# Side-chain swaps in a nanobody against ENK47_01025

The target is the archaeal DNA-binding protein ENK47_01025, or possibly one domain of it.

Target sequence: MSAADDQELEAIRKRKMAQLQMARQQEEVMKEEAQRIEAQKKAILRVVLTQEAKERLGRLKLGYPELAANIENQLIMLYQSGRLPGQVDDATLKKLLEQVQPKKREINIKRK

Starting nanobody, numbered sequentially along the chain: EVQLVESGGGLVQPGRSLTLSCAASGFTSSIFWMGWYRQAPGKQRELVAAIMIDQIGYADSVKGRFTISRDNAKNSIYLQMNSLRPEDTALYYCAALLLLGPEDYWGQGTQVTVSS

This is the structural model for those sequences.
Amino acid sequence: MSAADDQELEAIRKRKMAQLQMARQQEEVMKEEAQRIEAQKKAILRVVLTQEAKERLGRLKLGYPELAANIENQLIMLYQSGRLPGQVDDATLKKLLEQVQPKKREINIKRK
Amino acid sequence: EVQLVESGGGLVQPGRSLTLSCAASGFTSSIFWMGWYRQAPGKQRELVAAIMIDQIGYADSVKGRFTISRDNAKNSIYLQMNSLRPEDTALYYCAALLLLGPEDYWGQGTQVTVSS
Repeated sequence: MSAADDQELEAIRKRKMAQLQMARQQEEVMKEEAQRIEAQKKAILRVVLTQEAKERLGRLKLGYPELAANIENQLIMLYQSGRLPGQVDDATLKKLLEQVQPKKREINIKRK
Repeated sequence: EVQLVESGGGLVQPGRSLTLSCAASGFTSSIFWMGWYRQAPGKQRELVAAIMIDQIGYADSVKGRFTISRDNAKNSIYLQMNSLRPEDTALYYCAALLLLGPEDYWGQGTQVTVSS
């Protein structure tokens, strides 16, 4: 009875240590996969954006990081699905940014 | 409520032309990307032509015969189909993508039949 209780407690400890070790291994795999995904995204963006467009998007990230991320993710998705018509140059990126910016409220003083 | 409505399909003889139209309505934000797909019976749906801002792309099978264009004032795209062949027979769909919206919006399709 006492020896059996000690052996059960040791088995519980071993199982708990194995679970902790598996969790650490799983976290490391998740880190490596996240790094691999990020590198793949950067490689795609290097292909789909001209240098000038990439520099403009980098400046956008400084003030509007969510908008820049959304644009990047949409371009990546279009490229991976074969739906991107061509490389995005600076002029095209400027036009895209103009379309997603909130339009200024028109204030007109008109005689009736 | 977002809608895409295709029109302009029909039955035509080989070598003739058709123009398809796709009118978009109910969009509250800018359409990022628009395209034409087609699906022949028993085949997978394929992208035929796409326009993103002013960037245009075509499938190799239609390059030189089909032209996509856009009228921003009418929120519409068009597909001019010249030198039509029997293998162009398909149900043609318009699709649209918003920058921040759902994955895809689709029309109901318009039938194009090329036959003697």

All structures and binding outcomes described here are computed predictions, not measurements.

## Step 1: D54G

Binder D54, in CDR2, forms a hydrogen bond with target T92 and a salt bridge with target K95. Swapping it for glycine is expected to hurt, so the starting nanobody remains the parent sequence, the design on which the next swap is made.

G54 only grazes T92, and neighbouring binder residues M52 and I53 lose contact with target L75 and T92, respectively. Glycine has no side chain and frees the backbone, so the cost may reflect a looser loop as well as lost polar contacts.

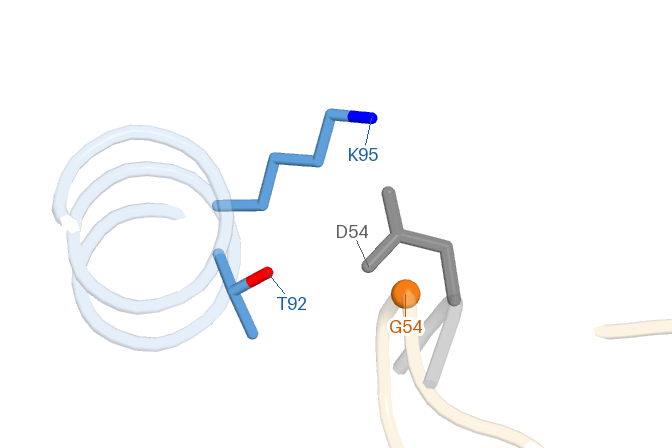
D54G near target T92 and K95, with the old side chain in gray, the new one in orange and target residues in blue. Only one of the repeated predictions is pictured each time, with dashes for its possible hydrogen bonds; only those that persist from model to model count as bonds in the text.

## Step 2: I51M

Methionine replaces binder I51, a CDR2 residue with no consistent target contact. Predicted binding is essentially unchanged, and the swap is not kept.

M51 just reaches target P85. The hydrogen bond from binder D54 to target T92 disappears without apparent cost, which suggests that it contributes little.

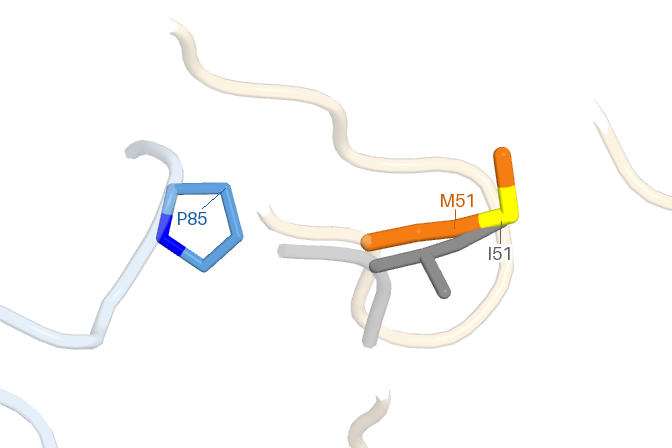
I51M, shown with target P85.

## Step 3: I53D

Binder I53 in CDR2 rests against T92, K95 and L96 on a target helix. With aspartate here, the design scores far below the parent sequence, so isoleucine stays.

The variant cannot be placed reliably on the target, leaving its contacts unknown. A likely problem is that a charged group must shed water to sit against leucine and the hydrocarbon stem of lysine, a cost isoleucine avoids.

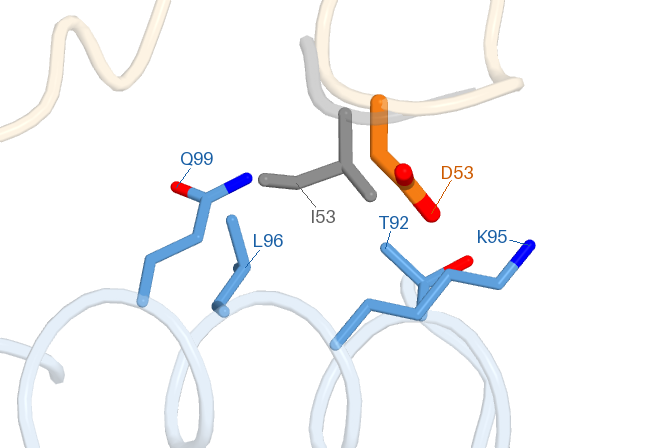
I53D beside target T92, K95, L96 and Q99.

## Step 4: W33I

In CDR1, binder W33 lies against target L78 and R83 and hydrogen-bonds to the R83 backbone. Swapping it for isoleucine is predicted to stabilize the complex greatly, and this variant becomes the parent sequence.

I33 meets L84 and P85 in the target loop. Binder framework residue Y37 now contacts target R83 and bonds to its backbone, while binder F32 trades target Q74 for L75. The smaller side chain probably lets the loop settle against the framework, with Y37 taking over the tryptophan's polar role.

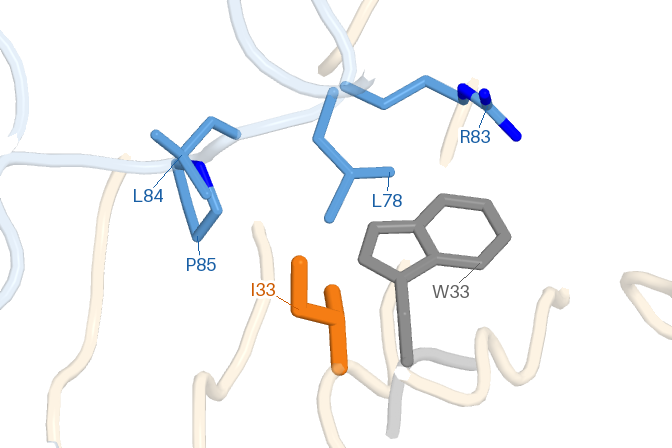
W33I among target L78, R83, L84 and P85.

## Step 5: L97I

Binder L97 in CDR3, which touches target R83 in the current parent sequence, becomes isoleucine. Predicted binding is improved, and the swap is carried forward.

I97 contacts target L78 as well as R83, and the backbones of binder L98 and L100 gain hydrogen bonds to target Q74. Isoleucine is the same size as leucine but branches closer to the backbone, which may hold CDR3 in a shape that suits this helix.

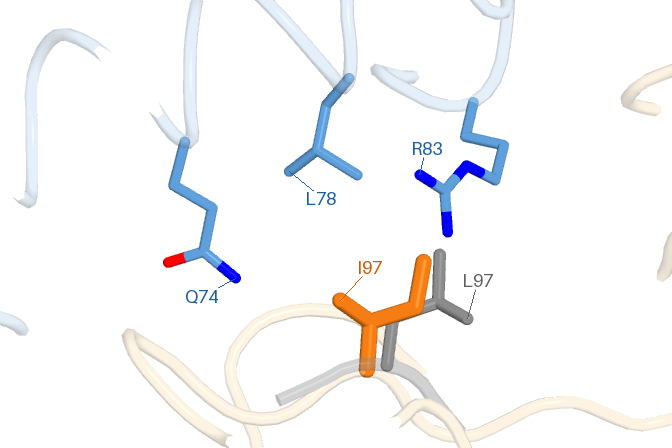
L97I with target Q74, L78 and R83.

## Step 6: A50T

The methyl group of binder A50, in CDR2, sits against target P85. A threonine variant is predicted to bind much more weakly and is set aside.

T50 still touches P85, but binder I33 no longer does, and binder L100 loses its backbone hydrogen bond to target Q74. There seems to be little room beside the proline for a larger, partly polar group.

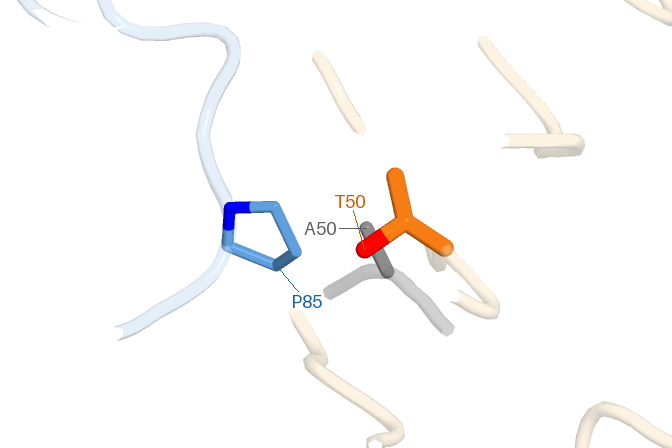
A50T next to target P85.

## Step 7: Q55L

Binder Q55 in CDR2 hydrogen-bonds to the backbone of target Q87 and D89 and to target T92, while also resting against D89 and T92. Leucine in its place is expected to hurt considerably, so the parent sequence keeps glutamine.

L55 lies against target P85 and G86 instead, and binder L47 and M52 lose their contacts with P85. A hydrocarbon side chain cannot form hydrogen bonds, so this edge of the target loop is probably left without a polar partner.

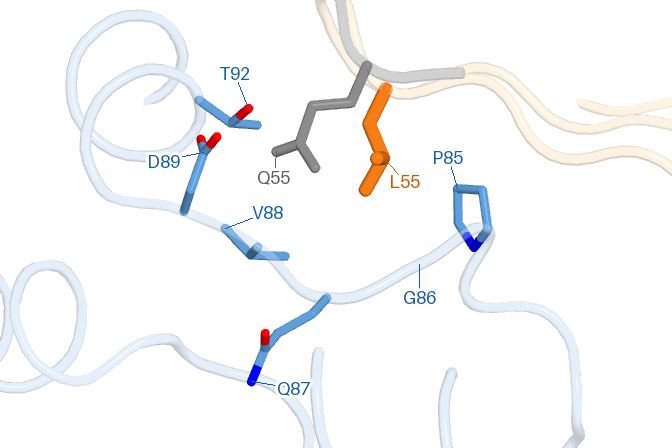
Q55L alongside target residues P85 through D89 and T92.

## Step 8: L99P

This step puts proline in place of binder L99, a CDR3 residue that contacts target L96 and V100. The variant scores above the parent sequence and replaces it.

P99 keeps both contacts and adds target Q99. Binder I53 also gains target L96, and binder L100 gains target V100. Proline restricts the backbone, so it may favor the loop shape that fits the helix while still offering a nonpolar surface.

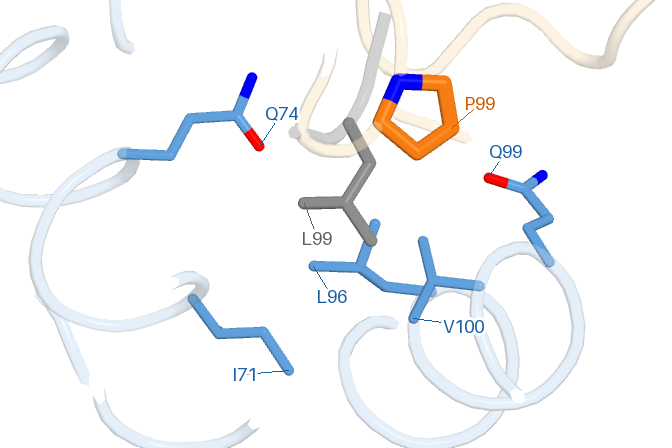
L99P with target I71, Q74, L96, Q99 and V100.

## Step 9: D104I

Binder D104 in CDR3 forms a salt bridge with target R83. Changing it to isoleucine leaves predicted binding about level, and aspartate is retained.

I104 leans on R83, while binder I97 loses that contact and the backbone of binder G101 gains a hydrogen bond to target Q74. These changes may offset one another, or the salt bridge may be worth little to begin with.

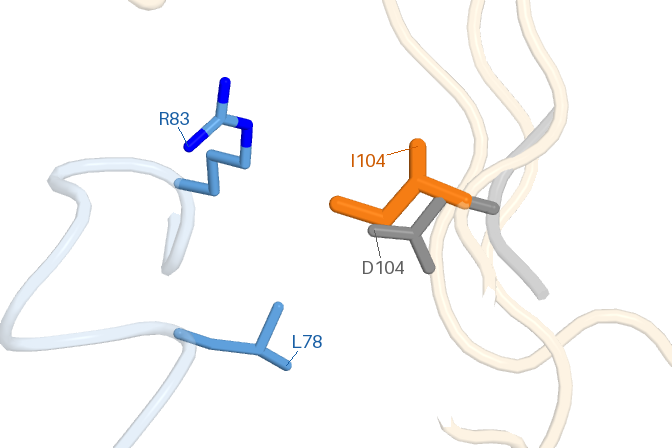
D104I near target L78 and R83.

## Step 10: G101S

Serine replaces binder G101, which only brushes target Q74 from CDR3. The design scores about the same as the parent sequence and is not adopted.

S101 is just as marginal a partner for Q74, and no other contacts change. The added hydroxyl group apparently finds nothing to do at the interface.

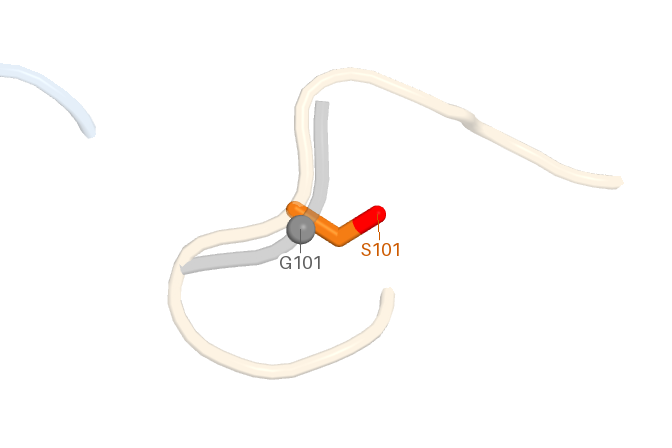
G101S, with no target residue near enough to draw.

## Step 11: F32S

The ring of binder F32, in CDR1, sits among target L75, L78 and L96. A swap to serine is predicted to destabilize the complex severely, so F32 remains.

S32 makes only faint contact with target L96 and Q99, and binder I53 loses L96 too. A small polar residue probably leaves the leucine cluster poorly covered, giving up the benefit of burying it away from water.

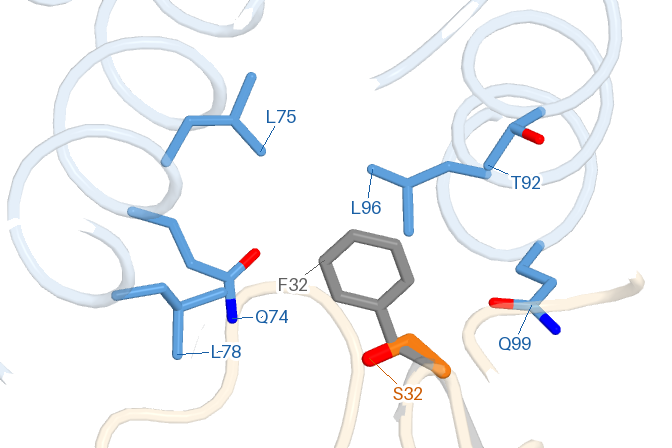
F32S amid target residues including L75, L78, L96 and Q99.

## Step 12: I33W

Binder I33, now in contact with target P85, is changed back to tryptophan with I97 and P99 present. Predicted binding is sharply reduced, and the parent sequence keeps isoleucine.

W33 reclaims its contact and backbone hydrogen bond with target R83, while binder Y37 loses both and binder F32 loses target L75. This mirrors step 4 and supports the idea that a bulky ring here obstructs a more favorable fit.

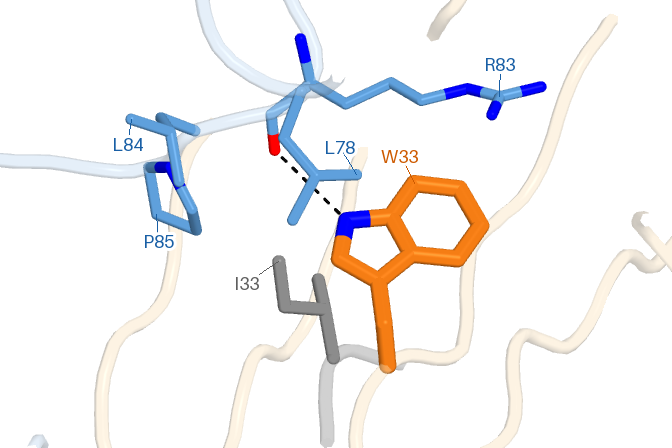
I33W among target L78, R83, L84 and P85.

## Step 13: Q55K

Lysine takes the place of binder Q55, the hydrogen-bond partner of target T92 and of the target backbone at Q87 and D89. The swap is expected to make little difference and is not carried forward.

K55 keeps the bond to Q87 and forms a salt bridge with D89. Set beside the leucine result, this suggests that the position needs a long side chain with a polar tip, though not necessarily an amide.

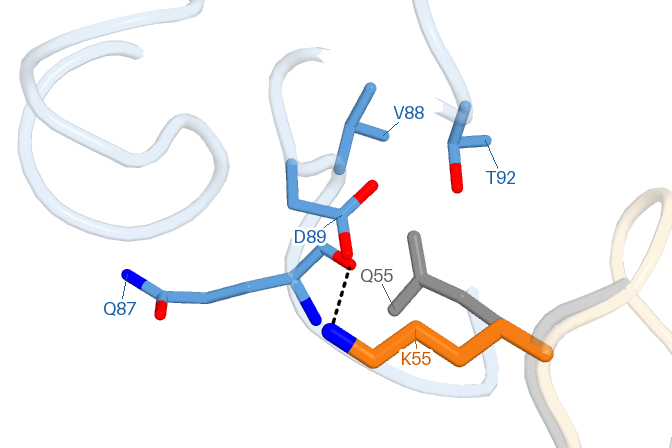
Q55K beside target Q87, V88, D89 and T92.

## Step 14: I31S

Binder I31 in CDR1 makes only glancing contact with target Q99. With serine here, the nanobody is predicted to bind far more weakly, and the swap is dropped.

S31 grazes Q99 too, so direct contacts do not explain the result. Its binder neighbours do change: S30 loses target Q99, and F32 loses target L75 and L78. Isoleucine may support the CDR1 shape that presents F32 to the leucines.

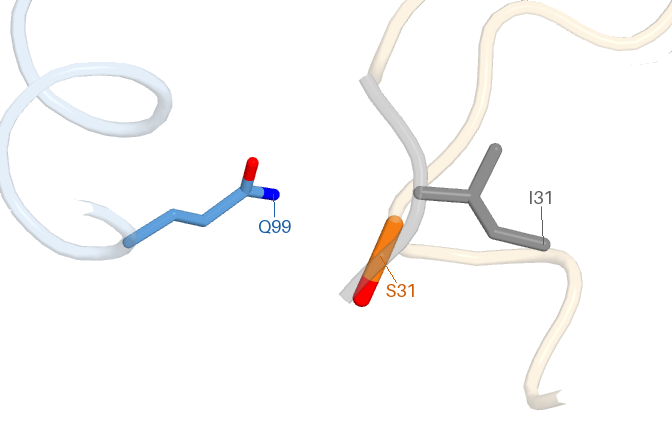
I31S near target Q99.

## Step 15: L98F

Binder L98 in CDR3, whose backbone hydrogen-bonds to target Q74, becomes phenylalanine. Predicted binding is effectively unchanged, so the parent sequence stands.

F98 makes the same bond. Because the contact runs through the main chain, the choice between these hydrophobic side chains probably matters little.

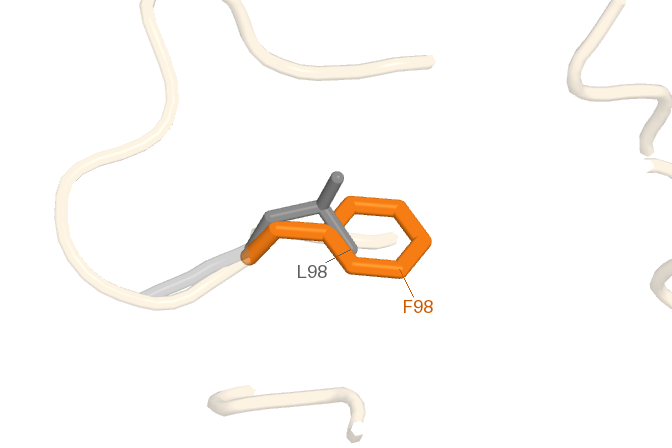
L98F, with no target residue within drawing range.

## Step 16: F32T

Threonine now replaces binder F32 in its place among target L75, L78 and L96. The variant scores well below the parent sequence and is discarded.

T32 hydrogen-bonds to target Q99 but gives up the leucines. Binder I33 and L47 also lose target P85, and binder P99 loses target L96. A new polar bond seems a poor trade for broad hydrophobic contact.

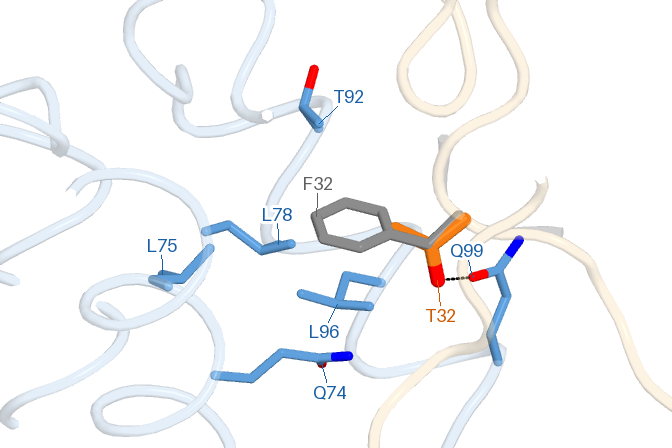
F32T with target residues including L75, L78, L96 and Q99.

## Step 17: D54E

Binder D54, salt-bridged to target K95, is lengthened to glutamate. This is expected neither to help nor to hurt, and D54 stays.

E54 scarcely reaches K95, so a firm salt bridge appears dispensable. Glycine's penalty in step 1 may therefore owe more to flexibility or lost charge, although that swap is made on a different parent sequence.

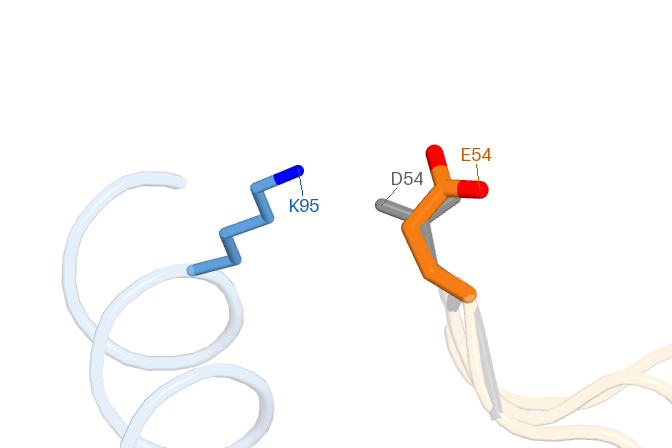
D54E next to target K95.

## Step 18: F32Y

Tyrosine adds a hydroxyl group to binder F32, the ring that contacts target L75, L78 and L96. Predicted binding is greatly reduced, and phenylalanine is kept.

Y32 holds on to L96 alone. The hydroxyl is probably too bulky or too polar for the leucine cluster. Serine, threonine and tyrosine all lose L75 and L78, suggesting that both size and nonpolar character matter.

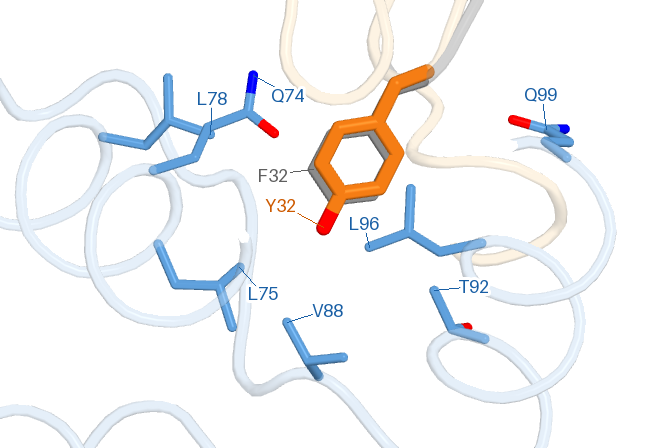
F32Y surrounded by target residues including L75, L78, V88 and L96.

## The resulting design

The best design of the series carries W33I, L97I and L99P. It is predicted to bind much more tightly than the starting nanobody, and its interface is modelled with confidence.

Final sequence: EVQLVESGGGLVQPGRSLTLSCAASGFTSSIFIMGWYRQAPGKQRELVAAIMIDQIGYADSVKGRFTISRDNAKNSIYLQMNSLRPEDTALYYCAAILPLGPEDYWGQGTQVTVSS

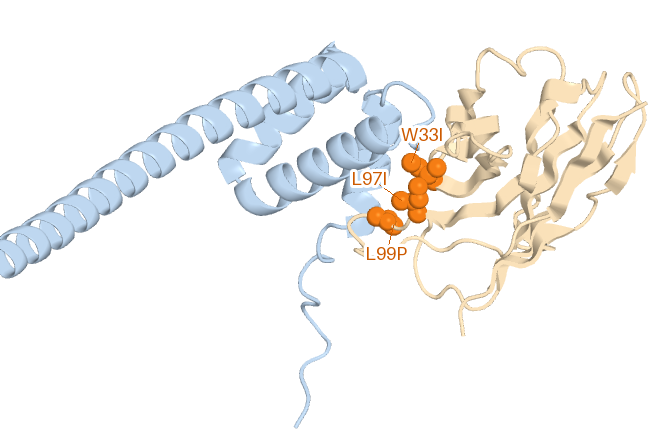
The whole final complex, with the target in pale blue, the binder in pale orange and side chains that differ from the start as orange spheres.

## What this target wants from a binder

The predictions favor nonpolar side chains against the target's helices: phenylalanine at binder position 32 for target L75, L78 and L96, and isoleucine at 53 for target T92, K95 and L96. Binder I31 appears to support this arrangement indirectly. In CDR3, I97 and P99 are preferred to leucines, with the neighbouring backbone bonding to target Q74.

Against the target loop, they favor modest bulk. Binder I33 and A50 meet target P85, leaving binder Y37 to reach target R83. Position 55 calls for a hydrogen-bond donor, glutamine or lysine, facing target Q87 and D89.

Binder positions 51, 98, 101 and 104 tolerate the swaps tried, and 54 accepts either acidic residue. The changes predicted to weaken binding, and so to be avoided, are polar side chains at 31, 32 or 53, tryptophan at 33, threonine at 50, glycine at 54 and leucine at 55.